The target was a response regulatory domain-containing protein from Actinomycetota.

Target sequence: MSTPSSPGLRVLVFSHRAQVRESILTAVGRRPAPDLGRVTYVEASTVAEVIGEMDSGEIDLAILDGEAQPTGGMGLCRQLKLEITACPPIVVAVRRKDDRWLATWSQADGVLVHPLDPLAAAETVADVARSARVPTVRG

Starting minibinder sequence: SIEEKEKKYKKKGDELLKKVLEEDLSDEEILELFKEYIKSVIKELGNRYYIFDLALNLGDKSPRAHKIFKKAMEAVQ

Modelled complex:
Amino acid sequence: MSTPSSPGLRVLVFSHRAQVRESILTAVGRRPAPDLGRVTYVEASTVAEVIGEMDSGEIDLAILDGEAQPTGGMGLCRQLKLEITACPPIVVAVRRKDDRWLATWSQADGVLVHPLDPLAAAETVADVARSARVPTVRG
Amino acid sequence: SIEEKEKKYKKKGDELLKKVLEEDLSDEEILELFKEYIKSVIKELGNRYYIFDLALNLGDKSPRAHKIFKKAMEAVQ
Repeated sequence: MSTPSSPGLRVLVFSHRAQVRESILTAVGRRPAPDLGRVTYVEASTVAEVIGEMDSGEIDLAILDGEAQPTGGMGLCRQLKLEITACPPIVVAVRRKDDRWLATWSQADGVLVHPLDPLAAAETVADVARSARVPTVRG
Repeated sequence: SIEEKEKKYKKKGDELLKKVLEEDLSDEEILELFKEYIKSVIKELGNRYYIFDLALNLGDKSPRAHKIFKKAMEAVQ
């Protein structure tokens, strides 16, 4: 009986701002936890790109900039949870600790707070990925 | 249509932000305006989806008003 290799994660990172996407990629890193394998990042700068990628069935977790423009990641999180069947887990990044409660209201599965601490960011993403991993038949 | 309602509530949110920043309103007046806005968004759209832009903009522009908005959100449940 062959054991499948530990699959990597495809992680969508959304912000209209390249600097925000880069900070997230840097903080979370390529291997947020040994048991999750390597992360392949898919960057999106528009809502249309996010919806297209989330509909593809290829994304394992999304990280959305809560302060993206013109549509913020918290409103987008809520939209995706309503519209995507078996929606992957979503982590929302916020700029202020005082805005964590908004992420809860958006139904995000996890929250990152800037400035990103790499250890905390990696742990948050790993915990969310582990909690939400459910094998599904896609088709 | 939902699209027309979305435009309406985004515009109302922007107008409310401007009112709160430019007029000399009491904390109680601001709280009631925010509660009315939140209630109408929930009633018309069935969720709190469109309040996030207002909440974030308040956080950037007025810590006082941001705290009041959080109180309004908690009160409206």

All structures and effects on binding described here were computed, and none was measured in an experiment.

The first mutant carried K70N, a replacement predicted to be unfavorable for binding. Lys70, in helix 4 of the binder, had rested against the target's Trp101, whereas the mutant could not be placed on the target with confidence. Lysine has a long hydrocarbon stem that can lie along an aromatic ring, and the short, polar asparagine probably could not supply that surface. The starting sequence remained the working design.

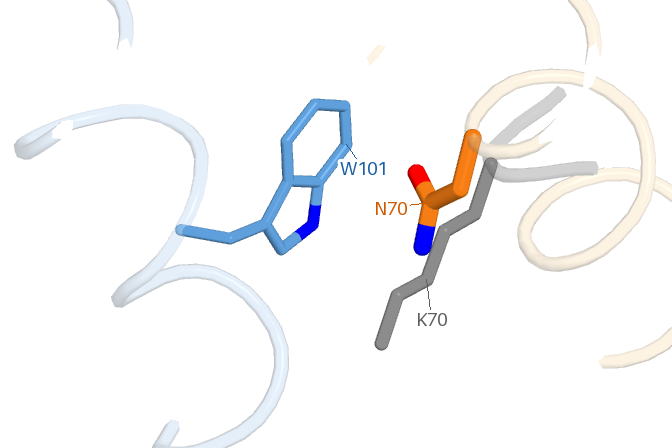
K70N beside the target's Trp101, with the old side chain in gray, the new one in orange and the target in blue. The close-ups each come from a single predicted structure, whose polar contacts are dashed; only those that persist from model to model count as bonds in the text.

Carrying Y49H, the binder was expected to attach about as firmly as before. Tyr49, in helix 3, had lain against the target's Gly75 and hydrogen-bonded to its Gln79, while histidine only grazed its Thr71. Elsewhere, binder His66 gained contact with target Asp98, and binder Arg48 came near the similarly charged target Arg78. These gains and losses may have canceled, and the replacement was not kept.

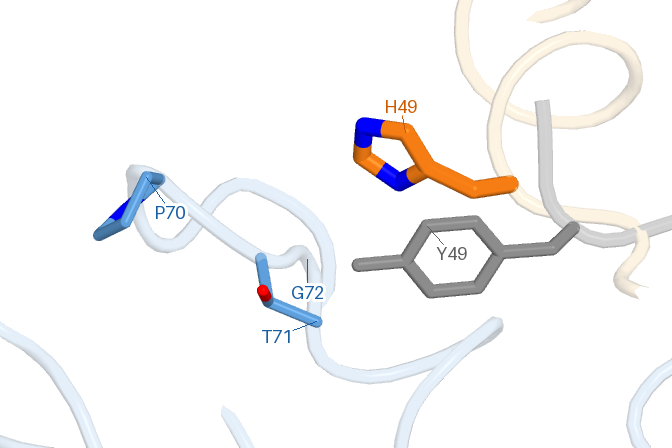
Y49H with target Pro70, Thr71 and Gly72, the old binder overlaid on the new pose.

Predicted binding dropped with A55F. The small Ala55 in the binder's helix 3 had sat against the target's Leu102, and with phenylalanine no reliable arrangement of the complex emerged. A leucine neighbor generally suits a nonpolar side chain, so the likely problem was the size of the ring. Alanine stayed.

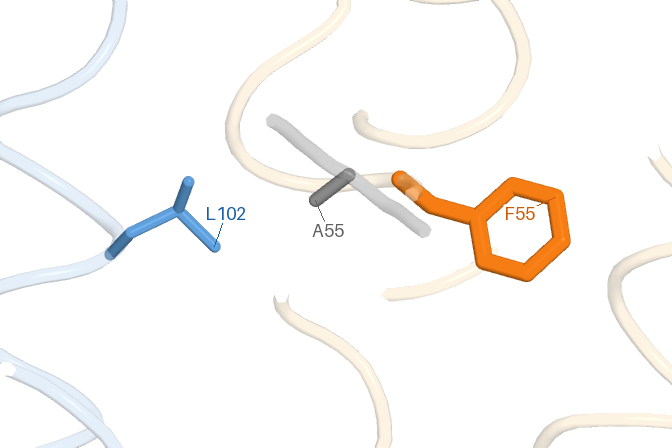
A55F near target Leu102, the mutant overlaid on the earlier design's pose.

For L56E, the computed effect was unfavorable. Leu56, also in helix 3, had nestled among the target's Glu67, Met74, Asp99 and Leu102. The glutamate mutant gave no trustworthy model of the complex and was discarded. It presumably gave up nonpolar contact with the methionine and leucine while bringing a negative charge toward acidic neighbors.

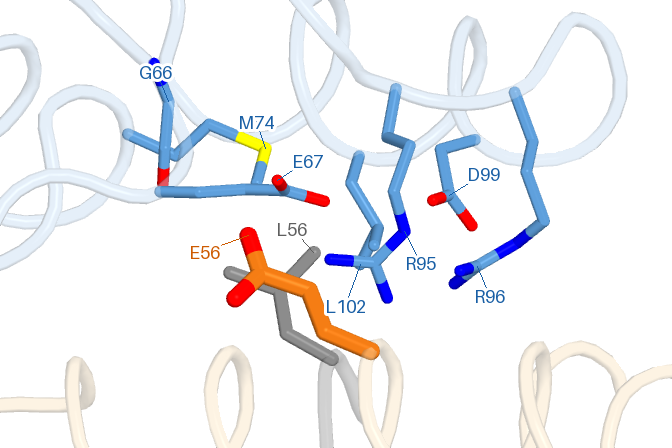
L56E among target Gly66, Glu67, Met74, Arg95, Arg96, Asp99 and Leu102.

With Y49N, the binder was predicted to hold the target more firmly. Asparagine lost the tyrosine's hydrogen bond to target Gln79 and only brushed target Thr71, Gly75 and Leu76. As in the histidine mutant, binder His66 met target Asp98 and binder Arg48 approached target Arg78, but this time the arginines also packed together despite their like charges. A smaller residue at position 49 may have let the surrounding surfaces settle together. This mutant became the working design.

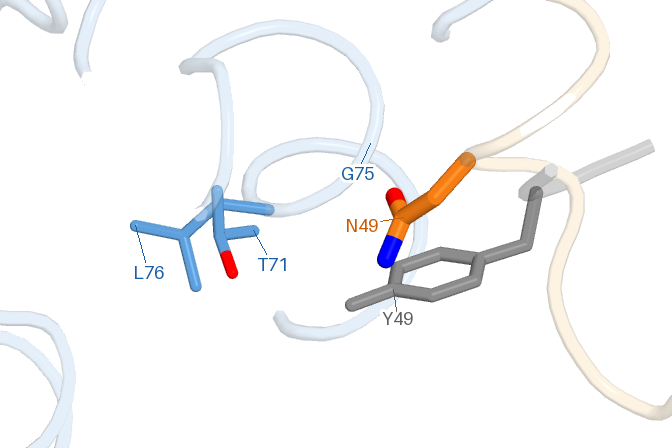
Y49N with target Thr71, Gly75 and Leu76, the old binder overlaid on the new pose.

Modelled binding stayed roughly level given F52G. In helix 3, Phe52 had packed against the target's Met74, Gly75, Leu102, Trp105 and Ser106, and glycine retained little of that contact. The binder shifted, bringing its Asn47, Arg48 and Asp53 against target Leu82, Gln79 and Gly72, respectively, while its Arg48 left target Arg78 and its His66 left target Asp98. The new contacts may have compensated for the missing ring, so the tie did not show that phenylalanine contributed nothing. Phe52 was retained.

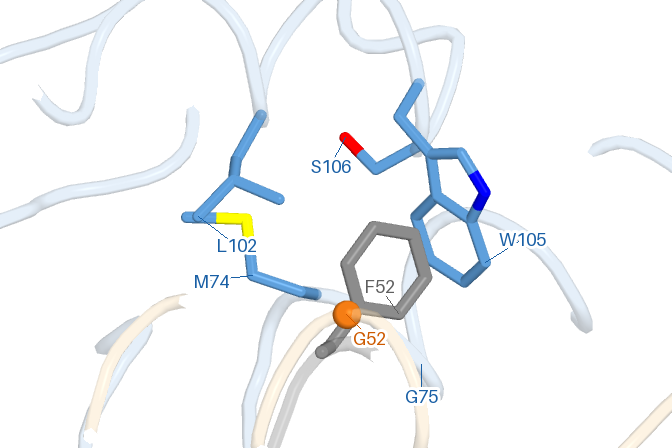
F52G with target Met74, Gly75, Leu102, Trp105 and Ser106.

The replacement G59D was computed to be strongly unfavorable. The backbone of Gly59, in the binder's helix 3, had hydrogen-bonded to the target's Arg96, but the mutant had no dependable bound position. Although aspartate might seem a natural partner for arginine, such a close backbone approach may have left little room for a side chain. The working design was unchanged.

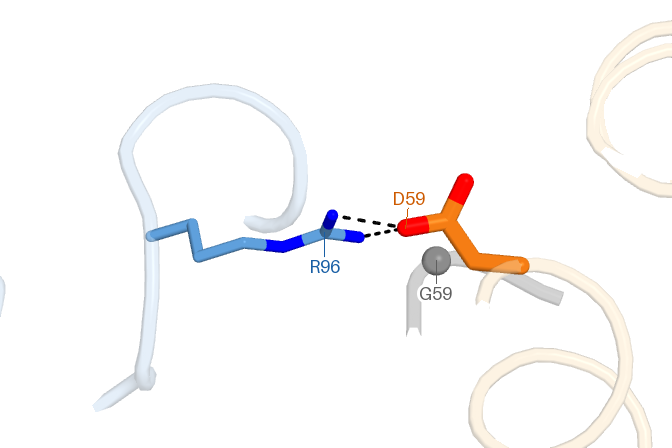
G59D beside target Arg96.

Bearing F69M, the binder was expected to attach more firmly. Both phenylalanine and methionine at this helix 4 position made only glancing contact with the target's Trp101. The differences lay elsewhere: the backbone of binder Met73 gained a hydrogen bond to target Trp105, and that of binder Gly59 lost its bond to target Arg96. The flexible methionine may have acted indirectly, by letting the helix sit differently. F69M was carried forward alongside Y49N.

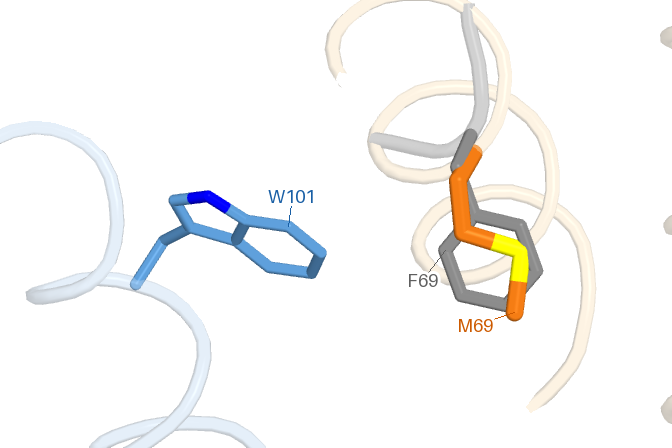
F69M beside target Trp101.

Predicted binding fell sharply with Q77I. Gln77, at the binder's C-terminal end, had scarcely reached the target's Trp105, whereas isoleucine packed against it. Binder Asn49 and Leu56 also gained contact with target Gly75 and Asp99, respectively. However, Trp105 lost both its packing with binder Arg48 and its hydrogen bond to the backbone of binder Met73. Isoleucine may have displaced more useful partners of that tryptophan, and it was rejected.

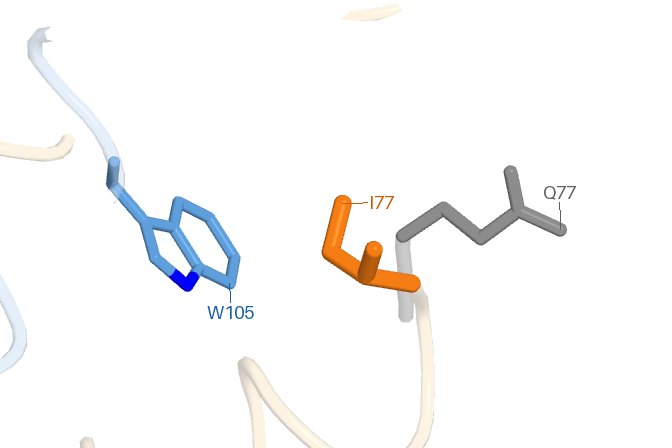
Q77I with target Trp105, the old binder overlaid on the new pose.

N49Y, which restored the original tyrosine, had an unfavorable predicted effect. Binder Asn49 had lightly touched the target's Thr71, Gly75 and Leu76. The returning tyrosine leaned on target Arg78 instead and did not recover its earlier hydrogen bond to target Gln79. This again suggested that a compact side chain suited the position better than a ring, now with Met69 present. Asparagine was kept.

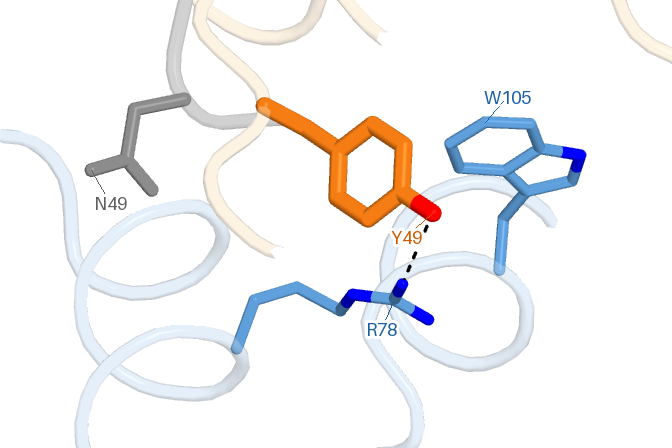
N49Y with target Arg78 and Trp105, the old binder overlaid on the new pose.

Carrying G59Y, the binder was modelled as attaching less firmly. In the working design, Gly59 only skimmed the target's Arg96. Tyrosine packed against target Arg96 and Asp98 and hydrogen-bonded to the latter, but binder Leu56 lost contact with target Glu67, as did binder His66 with Asp98. Together with the aspartate result, this suggested that a side chain here disturbed the neighboring fit, even when it made contacts of its own. Glycine stayed.

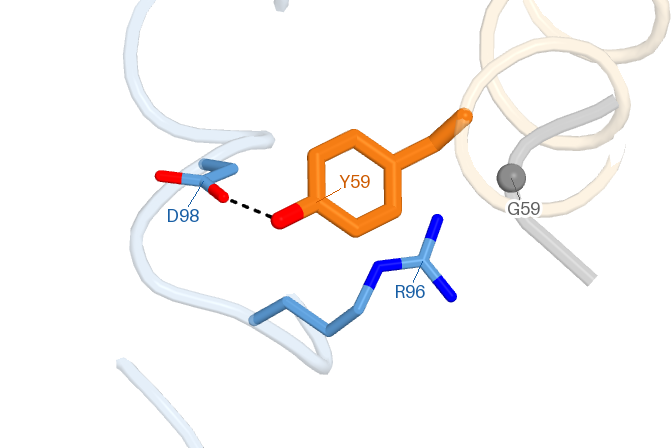
G59Y with target Arg96 and Asp98.

Given M69W, computed binding dropped steeply. Like methionine, the new tryptophan hardly touched the target's Trp101, yet target Trp105 lost its contact with binder Arg48 and its hydrogen bond to the backbone of binder Met73. The same losses had accompanied Q77I. With methionine ahead of both phenylalanine and tryptophan, bulk at position 69 seemed to unsettle the interface from a distance. Met69 remained in the working design.

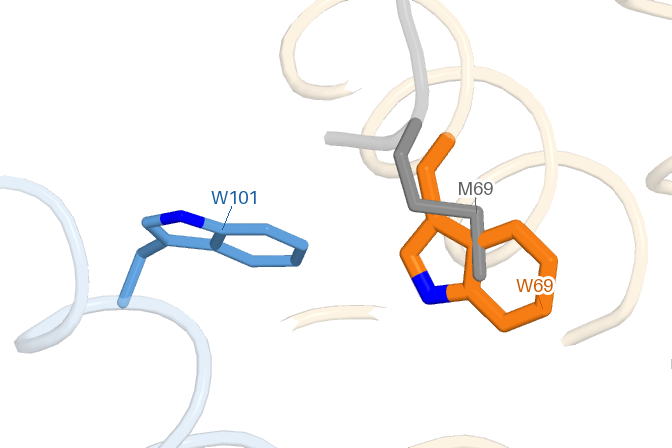
M69W beside target Trp101.

The predicted effect of R48M was favorable. Arg48, in a binder loop, had packed against the target's Arg78 and Trp105 at the price of placing positive charges close together. Methionine preserved both contacts without the charge, which probably relieved repulsion. Binder Phe52 also gained contact with target Arg78, and binder Leu56 with target Asp99. The hydrogen bond from binder Met73 to Trp105 disappeared, so losing it was not always costly. R48M joined the working design.

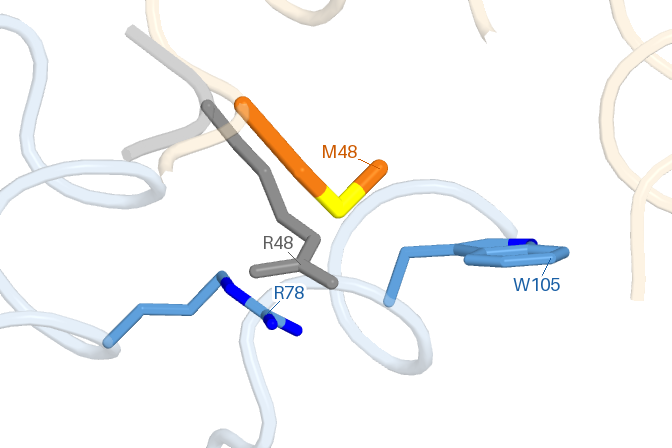
R48M with target Arg78 and Trp105.

With L56Y, the binder was expected to hold on far less firmly. Tyrosine kept the leucine's contacts with target Glu67, Met74, Asp99 and Leu102, reached target Val94 and Arg96, and made hydrogen bonds to Glu67, Arg96 and the backbone of target Arg95. Binder Asn49 gained contacts too, including a hydrogen bond to target Gln79. Against this, binder Met48 left target Arg78 and binder His66 left target Asp98. The contacts alone did not explain so large a decline, though the bigger, more polar ring may have strained the fit. Leucine was retained.

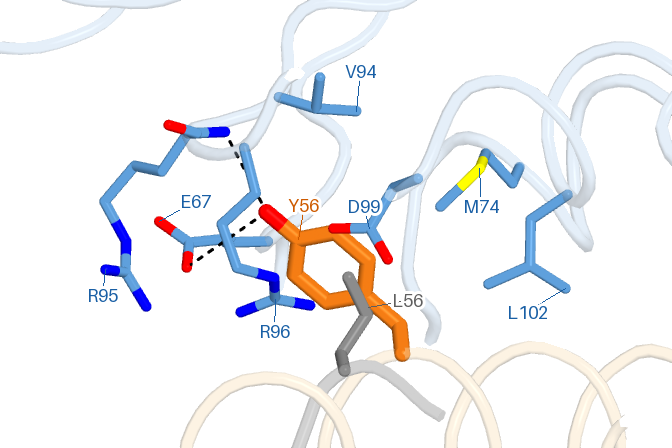
L56Y among target Glu67, Met74, Val94, Arg95, Arg96, Asp99 and Leu102.

Predicted binding held about level with E74V. Glutamate and valine at this position in the binder's helix 4 each only grazed the target's Trp105, and no other contacts changed. The position appeared too peripheral for the loss of charge to matter much, and the replacement was not adopted.

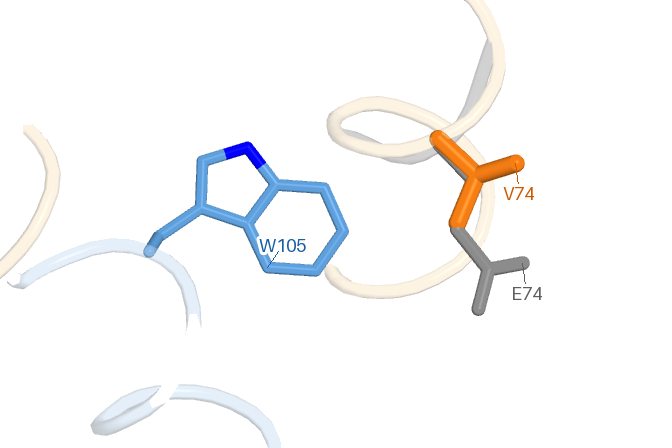
E74V beside target Trp105.

For A55T, the computed effect on binding was favorable. Binder Ala55 had packed only against the target's Leu102, whereas threonine kept that contact and also reached target Trp101. Set beside the phenylalanine result, this suggested a small gap that could take a modestly larger side chain but not an aromatic ring. The replacement was kept.

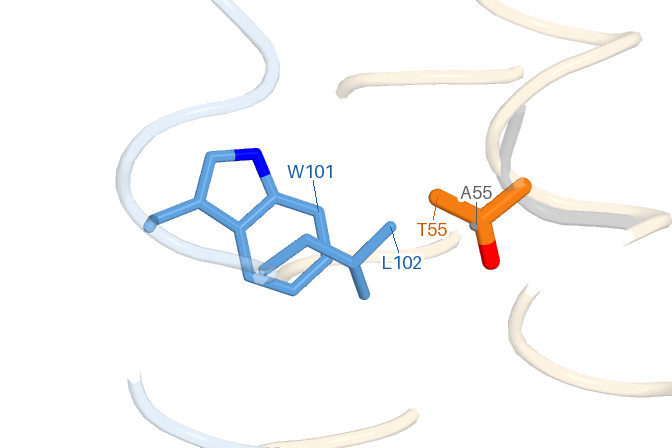
A55T with target Trp101 and Leu102.

That mutant was the best design overall. It combined R48M, Y49N, A55T and F69M, had a confidently modelled interface, and was predicted to bind far better than the starting minibinder.

Final sequence: SIEEKEKKYKKKGDELLKKVLEEDLSDEEILELFKEYIKSVIKELGNMNYIFDLTLNLGDKSPRAHKIMKKAMEAVQ

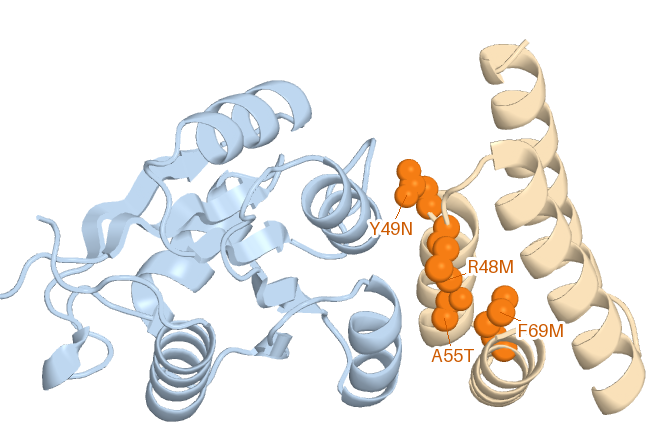
The whole final complex, with the target in pale blue, the binder in pale orange and the side chains that differ from the start as orange spheres.

Against this target, the predictions favored a binder that covered the nonpolar surface formed by target Met74, Trp101, Leu102 and Trp105. The binder's Phe52, Thr55 and Leu56 did so from helix 3, and its His66, Lys70 and Met73 from helix 4. Polar links completed the interface: binder Asp60 formed a salt bridge with target Arg95, binder His66 hydrogen-bonded to target Asp99, and the backbone of binder Gly59 bonded to target Arg96.

On the binder, the favored choices were a long, uncharged side chain at 48 beside target Arg78, a compact polar one at 49, threonine at 55, leucine at 56, glycine at 59, flexible methionine at 69 and long-stemmed lysine at 70. Position 74 tolerated valine, and position 52 tolerated glycine, though with a shift in pose. The predictions disfavored aromatic rings at 49, 55, 56, 59 and 69, acidic residues at 56 and 59, and isoleucine at 77. Modest replacements that preserved the packing around the target's tryptophans fared better than bulky ones that added contacts at their neighbors' expense.